The starting design is an antibody Fv modelled against a heavy metal-associated domain protein from Eubacteriales.

Target sequence: MKQYNITGMSCAACQARVEKAVSKLPGVSDCSVSLLTNSMGVEGSANSSDIINAVENAGYGASLRGDGQKSKDNTGTFSQSFSEAEEALKDKETPLLKKGL

Starting design: VH: QVQLQESGPGLVKPSQTLSLTCSFSGFSLTTSDVAVGWIRQPSGKGLEWLAHIFYNDDAVYNPSLKSRLTISKDTSKNQVSLKITSVTAADTAVYFCARLASVRLSFDSWGQGTLVTVSS VL: DIQMTQSTSSLSASVGDRVTITCRASQSIGDDLNWYQQKPGKAVKLLIYWVSRLQSGVPSRFSGSGSGTDYTLTISSLQQEDFATYFCQQDYTETFTFGQGTKLEIK

Folding the sequences together gives this model.
């Protein structure tokens, strides 16, 4: 499962349109979008560039969420603090309701 | 199994407010993958989408009717309501509520409909 | 608003016939088209979403095709239970519109 950051998505109708655009792609078996975290999880064999293009063609922004060991480990301390609390709540199962920390 | 059922007044006088309630079971309006909407059909005519509402109270309205429509939900009762103000004979129709599968943007489960007649 | 036009309001066919029902959009809508079946006294039923994807529980004799502005619903071998009115609906915009319907009558 790959994670994406989504920009420009401010409402449930926007969320539904992002989910539709990605779910139509060949090789996407599951798509889960969150308004609370402005993020999207995608399962299946579709490549990340096609997924990003589909979201952009729907009128939104998308970027692949990077691994935490890259430049963010050195310079992303504040975002790690928020992300670590959020990741603990997710814990690899799929609870959809997230409490911000 | 998903079920939806409409209830309404049957008869409404012109200029009054029409109030409809959709009661549903087999799903909850608590997640982003579903919404509940209203569609109407005048006798012998086609279907007209009116509005739908999401888990977080975001709503979408038919722009030609938006000034007269209010959609709302009560998540704990599994109910969605629609109000149409200032009704005329043109609002006489069968009113359906339906579940919108948000990922597909298609109405995948419908109630049987309730007839509302606007007549003096 | 995107207008959806089903130019045939009523059509008659016999059991076993191949039947096509057409739907035209006032602008290009890509894959954003759904088909519904309405029978008297029964709830409306989703048949097809995204032009050609068959809804679960729908018989394989139903199929959909089209692109751009022109779409079709096909019943490959008409059965008696297929007597109904059929509607197309666009979901290209968040403000959905339906065609006027095509009533299929069994001879």
């Amino acid at each position: 499962m790959k994670q994406y950051n989504i920009t420009g998505m401010s409402c449930a109708a926007c969320q539904a349109r992002v989910e539709k655009a990605v779910s139509k792609l060949p090789g996407v078996s599951d798509c889960s979008v969150s308004l609370l975290t402005n993020s999207m999880g995608v399962e299946g064999s579709a490549n990340s560039s096609d997924i990003i293009n589909a979201v952009e063609n729907a009128g939104y922004g998308a970027s692949l969420r990077g691994d935490g060991q890259k430049s963010k480990d050195n310079t992303g301390t504040f975002s790690q603090s928020f992300s670590e609390a959020e990741e603990a709540l997710k814990d690899k199962e799929t609870p959809l309701l997230k409490k911000g920390l | 199994q998903v079920q939806l059922q409409e209830s309404g007044p049957g008869l409404v006088k012109p200029s009054q407010t029409l109030s409809l309630t959709c009661s549903f079971s087999g799903f909850s309006l608590t997640t982003s993958d579903v919404a509940v909407g209203w569609i109407r059909q005048p006798s012998g005519k086609g279907l007209e989408w009116l509005a739908h509402i999401f888990y977080n109270d975001d709503a979408v309205y038919n722009p030609s009717l938006k000034s007269r429509l209010t959609i709302s939900k009560d998540t704990s009762k599994n109910q969605v309501s629609l109000k149409i103000t200032s009704v005329t004979a043109a609002d006489t129709a069968v009113y359906f509520c339906a579940r919108l599968a948000s990922v597909r943007l298609s109405f995948d489960s419908w109630g049987q409909g309730t007839l509302v007649t606007v007549s003096s | 608003d995107i207008q959806m036009t089903q130019s045939t309001s009523s059509l008659s066919a016999s059991v076993g016939d191949r039947v096509t029902i057409t739907c035209r959009a006032s602008q290009s809508i890509g894959d954003d088209l759904n088909w519904y079946q309405q029978k008297p006294g029964k709830a409306v039923k989703l048949l097809i979403y995204w032009v050609s994807r068959l809804q679960s529980g729908v018989p394989s004799r139903f199929s959909g095709s089209g692109s751009g502005t022109d779409y079709t619903l096909t019943i490959s071998s008409l059965q008696q239970e297929d007597f109904a009115t059929y509607f197309c609906q666009q979901d290209y915009t968040e403000t959905f519109t339906f065609g006027q319907g095509t009533k299929l009558e069994i001879k």

Every structure and outcome here is computed rather than measured, with effects on binding read from predicted complexes and how their interfaces score. Binder residues carry H: or L: for the heavy or light chain, and target residues have no prefix. Numbering is sequential along each chain. Each variant is built on and compared with the template, the best design so far.

The Fv sits mainly against a helical stretch of the target, from A12 to K24. At one end, H:F54 rests on A12 and A13, while H:D58 lies against C11 and A12 and hydrogen-bonds to the A12 backbone. Further along, H:S32 hydrogen-bonds to Q15, H:V103 meets E19 and H:L105 meets K20. The light chain faces the basic residues: L:D32 forms salt bridges with K20 and K24, L:D91 pairs with K20, L:W50 covers K20, S23 and K24, and the L:Y92 backbone hydrogen-bonds to R17.

What does H:D58T/H:V103Y do in CDR-H2 and CDR-H3?

The pair is predicted to be harmful, and the template stays. It replaces the aspartate at C11 and A12 and puts a large ring where a small valine meets E19. The variant cannot be placed reliably on the target, so its contacts offer no explanation.

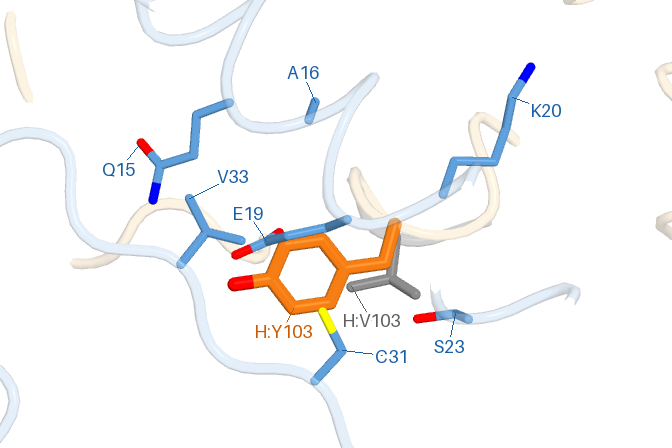
H:V103Y is laid onto the template's pose near target Q15, A16, E19, K20 and S23, with the old side chain gray, the new one orange and target residues blue. The close-ups each come from a single predicted structure, whose polar contacts are dashed; only those that persist from model to model count as bonds in the text.

How does L:E94D fare in CDR-L3?

It is superior by the score and becomes the template. The glutamate only grazes A13 and R17, whereas the aspartate forms a salt bridge with R17, and the pose shifts. Both side chains carry the same charge, so the gain probably comes from geometry: being one carbon shorter seems to put the carboxylate where the arginine can meet it.

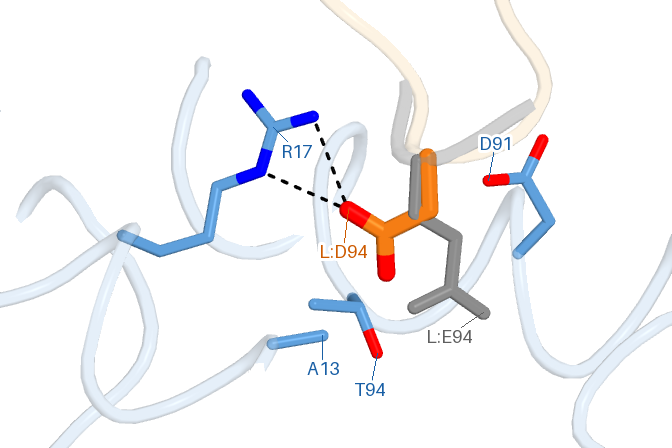
L:E94D is shown near target A13 and R17, with the old binder laid onto the new pose.

What follows from H:S102K/L:T93I, in CDR-H3 and CDR-L3?

This variant is inferior by the score and is dropped. H:S102 hardly reaches A16, while the lysine lies against Q15 and A16 and hydrogen-bonds to Q15. The isoleucine keeps the backbone hydrogen bond from L:T93 to R17, and the pose shifts. These contacts do not explain the decline, but they show that extra contact need not improve a design.

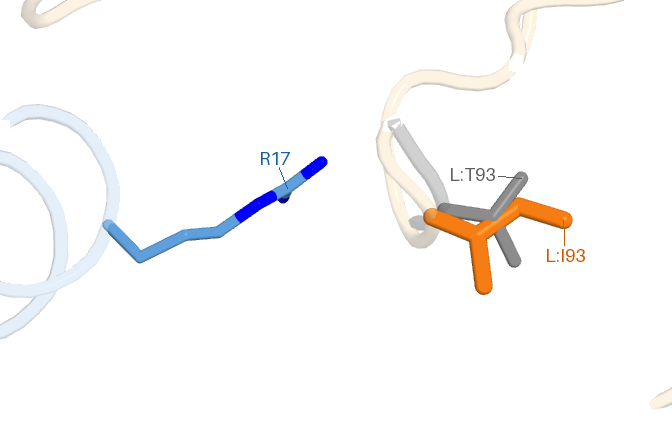
L:T93I appears beside target R17, with the old binder overlaid on the new pose.

And H:S102T/L:V51A, in CDR-H3 and CDR-L2?

Together they are predicted to be helpful, and both enter the template. Threonine brushes A16 just as serine does, and neither valine nor alanine at L:51 has a lasting target contact. The pose shifts, so an indirect effect on loop shape is possible, but the contacts give no clear reason and neither substitution can take the credit alone.

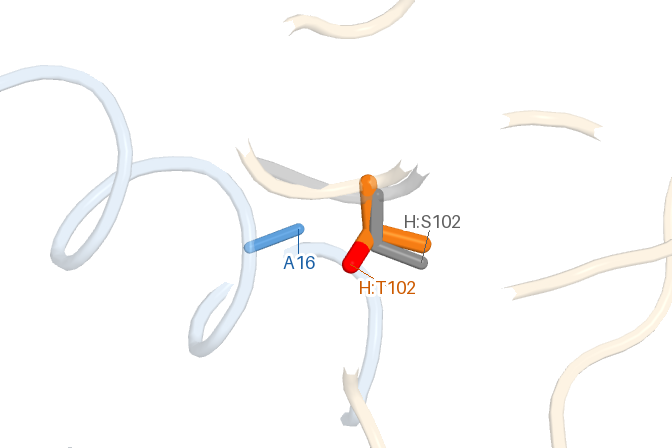
H:S102T is shown next to target A16.

What is the effect of H:Y55F/L:D32E, in CDR-H2 and CDR-L1?

It is predicted to be very harmful and is not kept. H:Y55 lightly touches A12, Q15 and L35, and phenylalanine retains only the touch on Q15. The glutamate keeps the salt bridges of L:D32 to K20 and K24, adds one to R17 and lies against K20. Elsewhere, H:D58 loses contact with C11. The longer acid may disturb how the Fv sits, although the missing tyrosine hydroxyl could also matter.

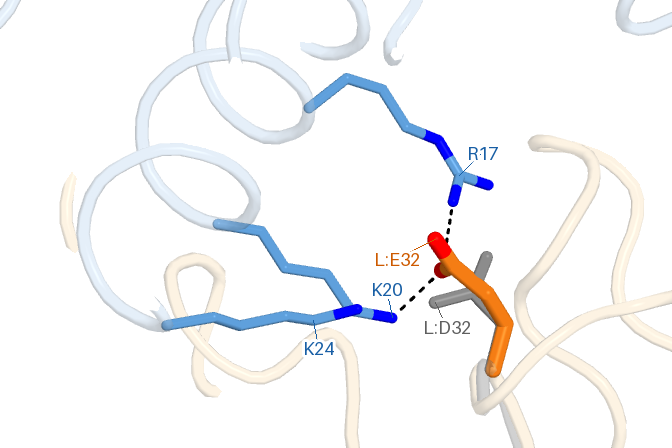
L:D32E is shown with target R17, K20 and K24, the old binder laid onto the new pose.

How does H:Y55N/H:V103H, in CDR-H2 and CDR-H3, compare?

It is about level by the score, so the template stands. Asparagine gives up the tyrosine's faint contacts, and histidine trades the valine's packing on E19 for glancing contact with E19, K20 and S23. H:D58 again leaves C11. Since both that loss and the removal of H:Y55 are tolerated here, L:D32E looks the likelier cause of the previous decline.

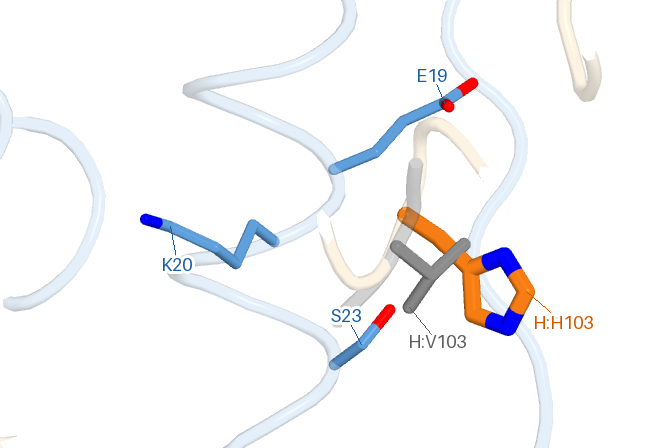
H:V103H is drawn near target E19, K20 and S23.

What happens with L:T93W alone in CDR-L3?

The substitution is predicted to be harmful, and threonine stays. Tryptophan lies against R17 but loses the backbone hydrogen bond to it. R17 also loses its salt bridge with L:D94 and its contact with H:L105, while the L:D91 backbone switches from R17 to K20. The bulky ring appears to break up the network around the arginine.

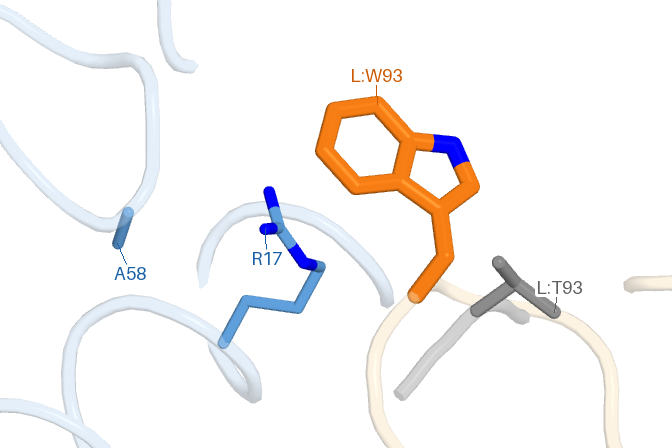
L:T93W is shown with target R17 and A58.

Where does L:D32Y/L:F96Y, in CDR-L1 and CDR-L3, stand?

By the score it is far inferior, and it is set aside. Tyrosine at L:32 still touches K20 and K24 but cannot form the aspartate's salt bridges. At L:96 a faint contact with R17 becomes a hydrogen bond, and the L:D91 backbone gains one to K20. These neutral bonds probably cannot replace the lost charge pairing, though the two substitutions are not separated.

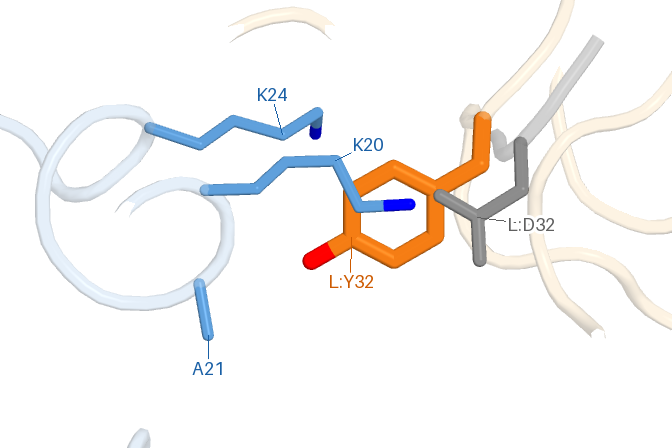
L:D32Y appears beside target K20, A21 and K24.

What comes of H:T31D/H:D33K in CDR-H1?

This pair is predicted to be helpful and is carried forward. Neither original residue holds a steady contact, and the new aspartate at H:31 has none either. The lysine, however, hydrogen-bonds to the backbone of C31, in a target strand. Its long side chain ends in an amine well suited to a backbone carbonyl, a plausible source of the gain, although it is not tested alone.

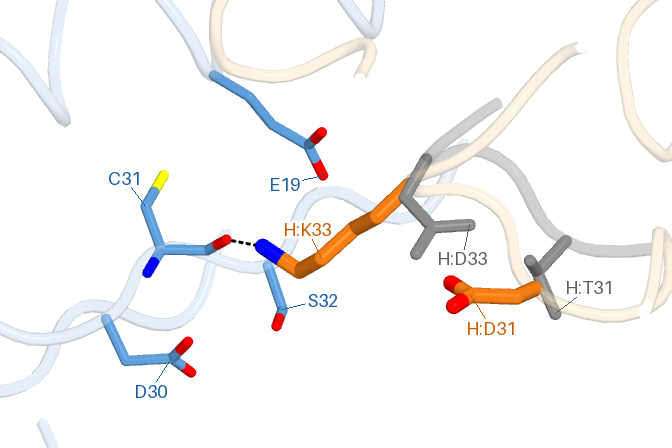
H:T31D/H:D33K is shown with target E19, D30, C31 and S32.

How about H:F54Y/L:D32I, in CDR-H2 and CDR-L1?

The combination is predicted to be strongly harmful, leaving the template as it is. Tyrosine covers A12 and A13 as phenylalanine does, but isoleucine loses the salt bridges to K20 and K24 and merely skims K20. The L:D91 bridge to K20 and the L:T93 backbone bond to R17 also disappear. The contacts point to the missing acid as the likelier cause, without clearing H:F54Y.

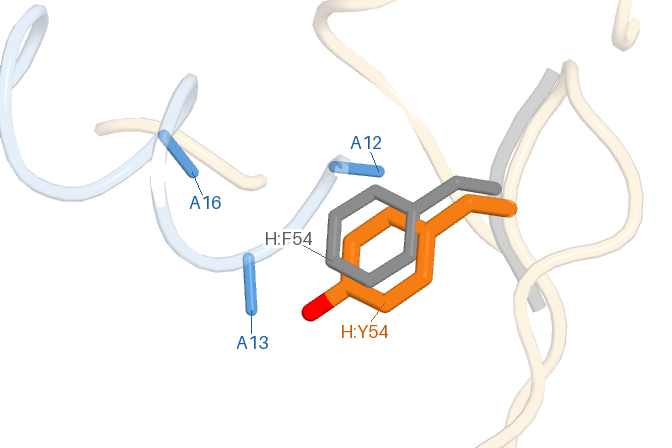
H:F54Y is drawn against target A12, A13 and A16.

What does L:R53Y/L:D91G change in CDR-L2 and CDR-L3?

It leaves the design inferior by the score and is not adopted. Tyrosine loses the arginine's marginal contact with K24. Glycine gives up the salt bridge from L:D91 to K20, and its backbone bonds to K20 instead of R17. Lost charge and a more flexible loop are both reasonable explanations.

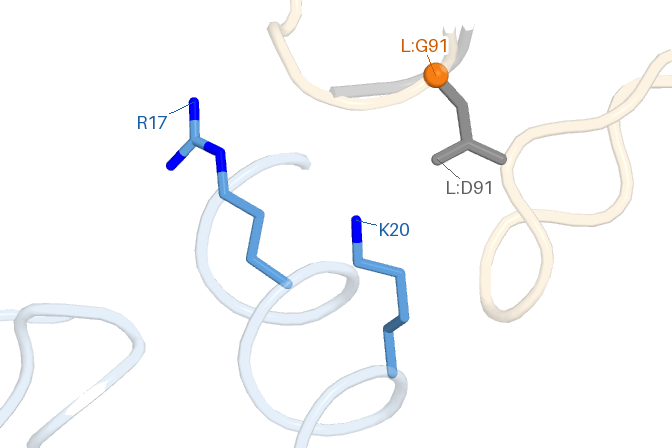
L:D91G is shown with target R17 and K20.

How does H:S32P/L:D91E perform in CDR-H1 and CDR-L3?

It is predicted to be harmless but no better, so the template holds. In this template H:S32 only brushes Q15, and proline does the same. Glutamate preserves the backbone bond to R17 and the salt bridge to K20, and adds a salt bridge to R17.

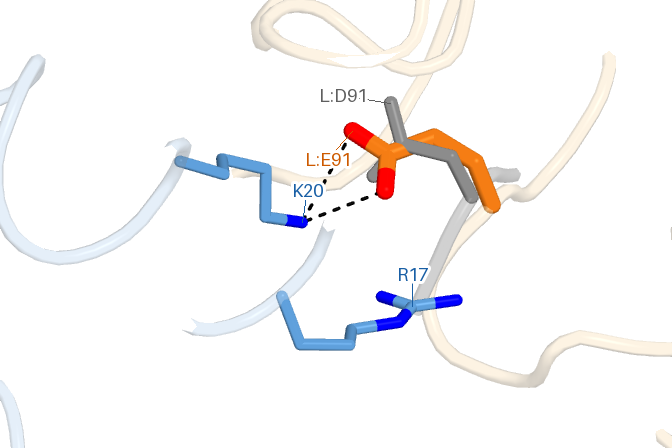
L:D91E is drawn beside target R17 and K20.

And L:D91E by itself?

The score is again about even, and the aspartate is retained. Glutamate makes the same contacts as in the paired variant, while L:W50 loses its contact with S23. Either acid seems to serve here, perhaps because R17 already has a charged partner in L:D94. The comparison also suggests that H:S32P has little effect.

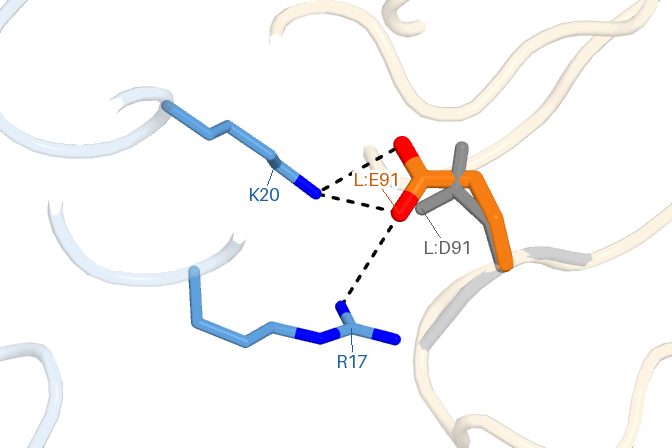
L:D91E appears with target R17 and K20, the old binder laid onto the new pose.

What results from H:D31N/L:T93D, in CDR-H1 and CDR-L3?

The pair is predicted to be harmless, without a gain, and is not taken up. H:31 has no steady contact with either side chain, and aspartate at L:93 keeps the backbone bond to R17. Small polar residues may suit L:93 better than hydrophobic ones, which would fit the isoleucine and tryptophan variants too.

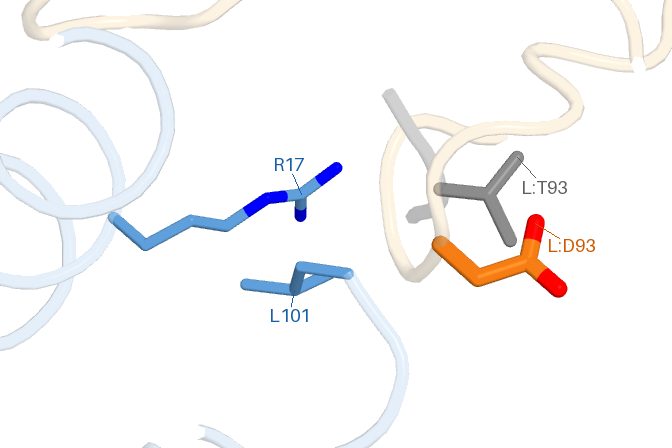
L:T93D is shown near target R17 and L101.

What does L:F96V do in CDR-L3?

It is inferior by the score, so phenylalanine remains. The ring has only a slight contact with R17, and valine has no steady one. That difference hardly explains the result. The ring may instead support the loop or the junction between the two chains.

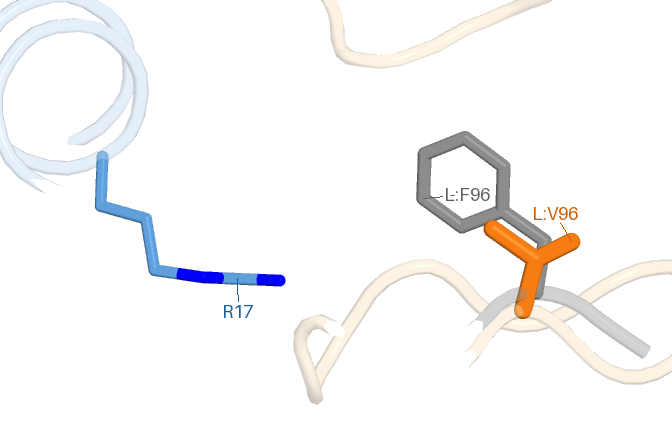
L:F96V is drawn with target R17.

How does H:S32H/L:W50Q fare in CDR-H1 and CDR-L2?

The variant roughly ties by the score, and the template is unchanged. Where serine grazes Q15, histidine rests against it and hydrogen-bonds to E19. Glutamine keeps the tryptophan's contact with K24 but not those with K20 and S23. A gain may offset a loss, or both changes may matter little.

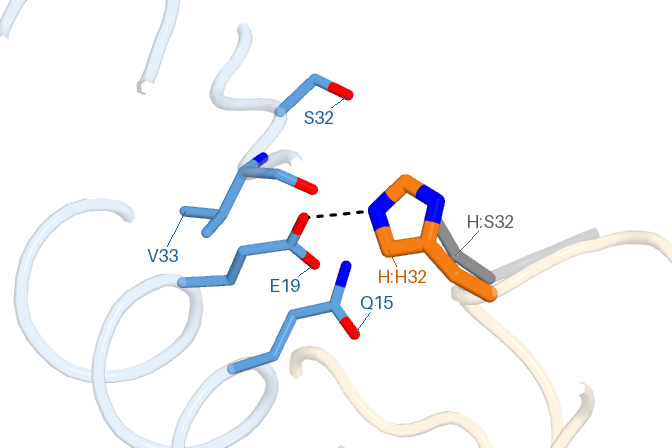
H:S32H is shown with target Q15, E19, S32 and V33.

What happens with H:F54L/L:D94S, in CDR-H2 and CDR-L3?

This pair is predicted to be very harmful and is discarded. Leucine reaches A12 but no longer A13, and serine reduces the salt bridge with R17 to a hydrogen bond. R17 also loses its contacts with H:L105 and the L:T93 backbone. A new salt bridge from H:K33 to E19 and packing of H:Y55 on A12 do not compensate. Thinner cover of the alanines and a looser hold on R17 may both contribute.

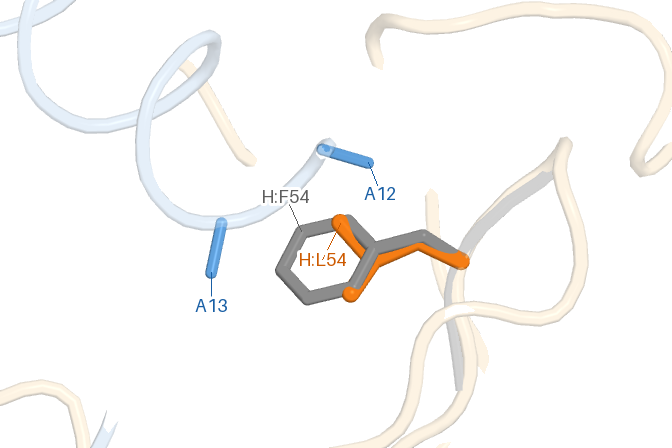
H:F54L appears at target A12 and A13, with the old binder laid onto the new pose.

Which design comes out best overall?

It is the template carrying H:T31D/H:D33K/H:S102T/L:V51A/L:E94D. It is far superior to the starting design by the score, and its interface is predicted with confidence.

Final design: VH: QVQLQESGPGLVKPSQTLSLTCSFSGFSLTDSKVAVGWIRQPSGKGLEWLAHIFYNDDAVYNPSLKSRLTISKDTSKNQVSLKITSVTAADTAVYFCARLATVRLSFDSWGQGTLVTVSS VL: DIQMTQSTSSLSASVGDRVTITCRASQSIGDDLNWYQQKPGKAVKLLIYWASRLQSGVPSRFSGSGSGTDYTLTISSLQQEDFATYFCQQDYTDTFTFGQGTKLEIK

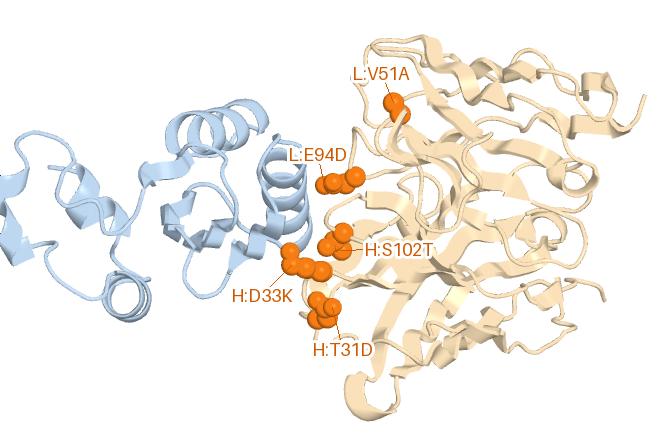
The whole final complex is shown with the target pale blue, the binder pale orange and the side chains that differ from the start as orange spheres.

What does this target want from a binder?

The predictions favor well-placed acids facing R17, K20 and K24 on the helix. In the final design L:D94 pairs with R17, L:D91 with K20, L:D31 with K24, and L:D32 with both lysines. Length matters as well as charge: aspartate is preferred to glutamate at L:94, while either serves at L:91. Every variant that replaces L:D32 is far inferior, even with glutamate, though each carries a second substitution. R17 is also held by the backbone of L:91 to L:93 and by H:L105, and the predictions favor a small polar residue at L:93 and phenylalanine at L:96 nearby.

On the heavy chain, the favored design keeps the H:F54 ring over A12 and A13 and H:D58 at the A12 backbone, and reaches the C31 backbone with H:K33, though none of these is tested alone. H:31, H:32, H:55, H:103 and L:50 tolerate change in at least one pairing. The predictions argue against removing the acids that face the helix, crowding R17 with a bulky residue at L:93, shrinking L:F96 to valine, or adding a contact at the expense of the existing charge network.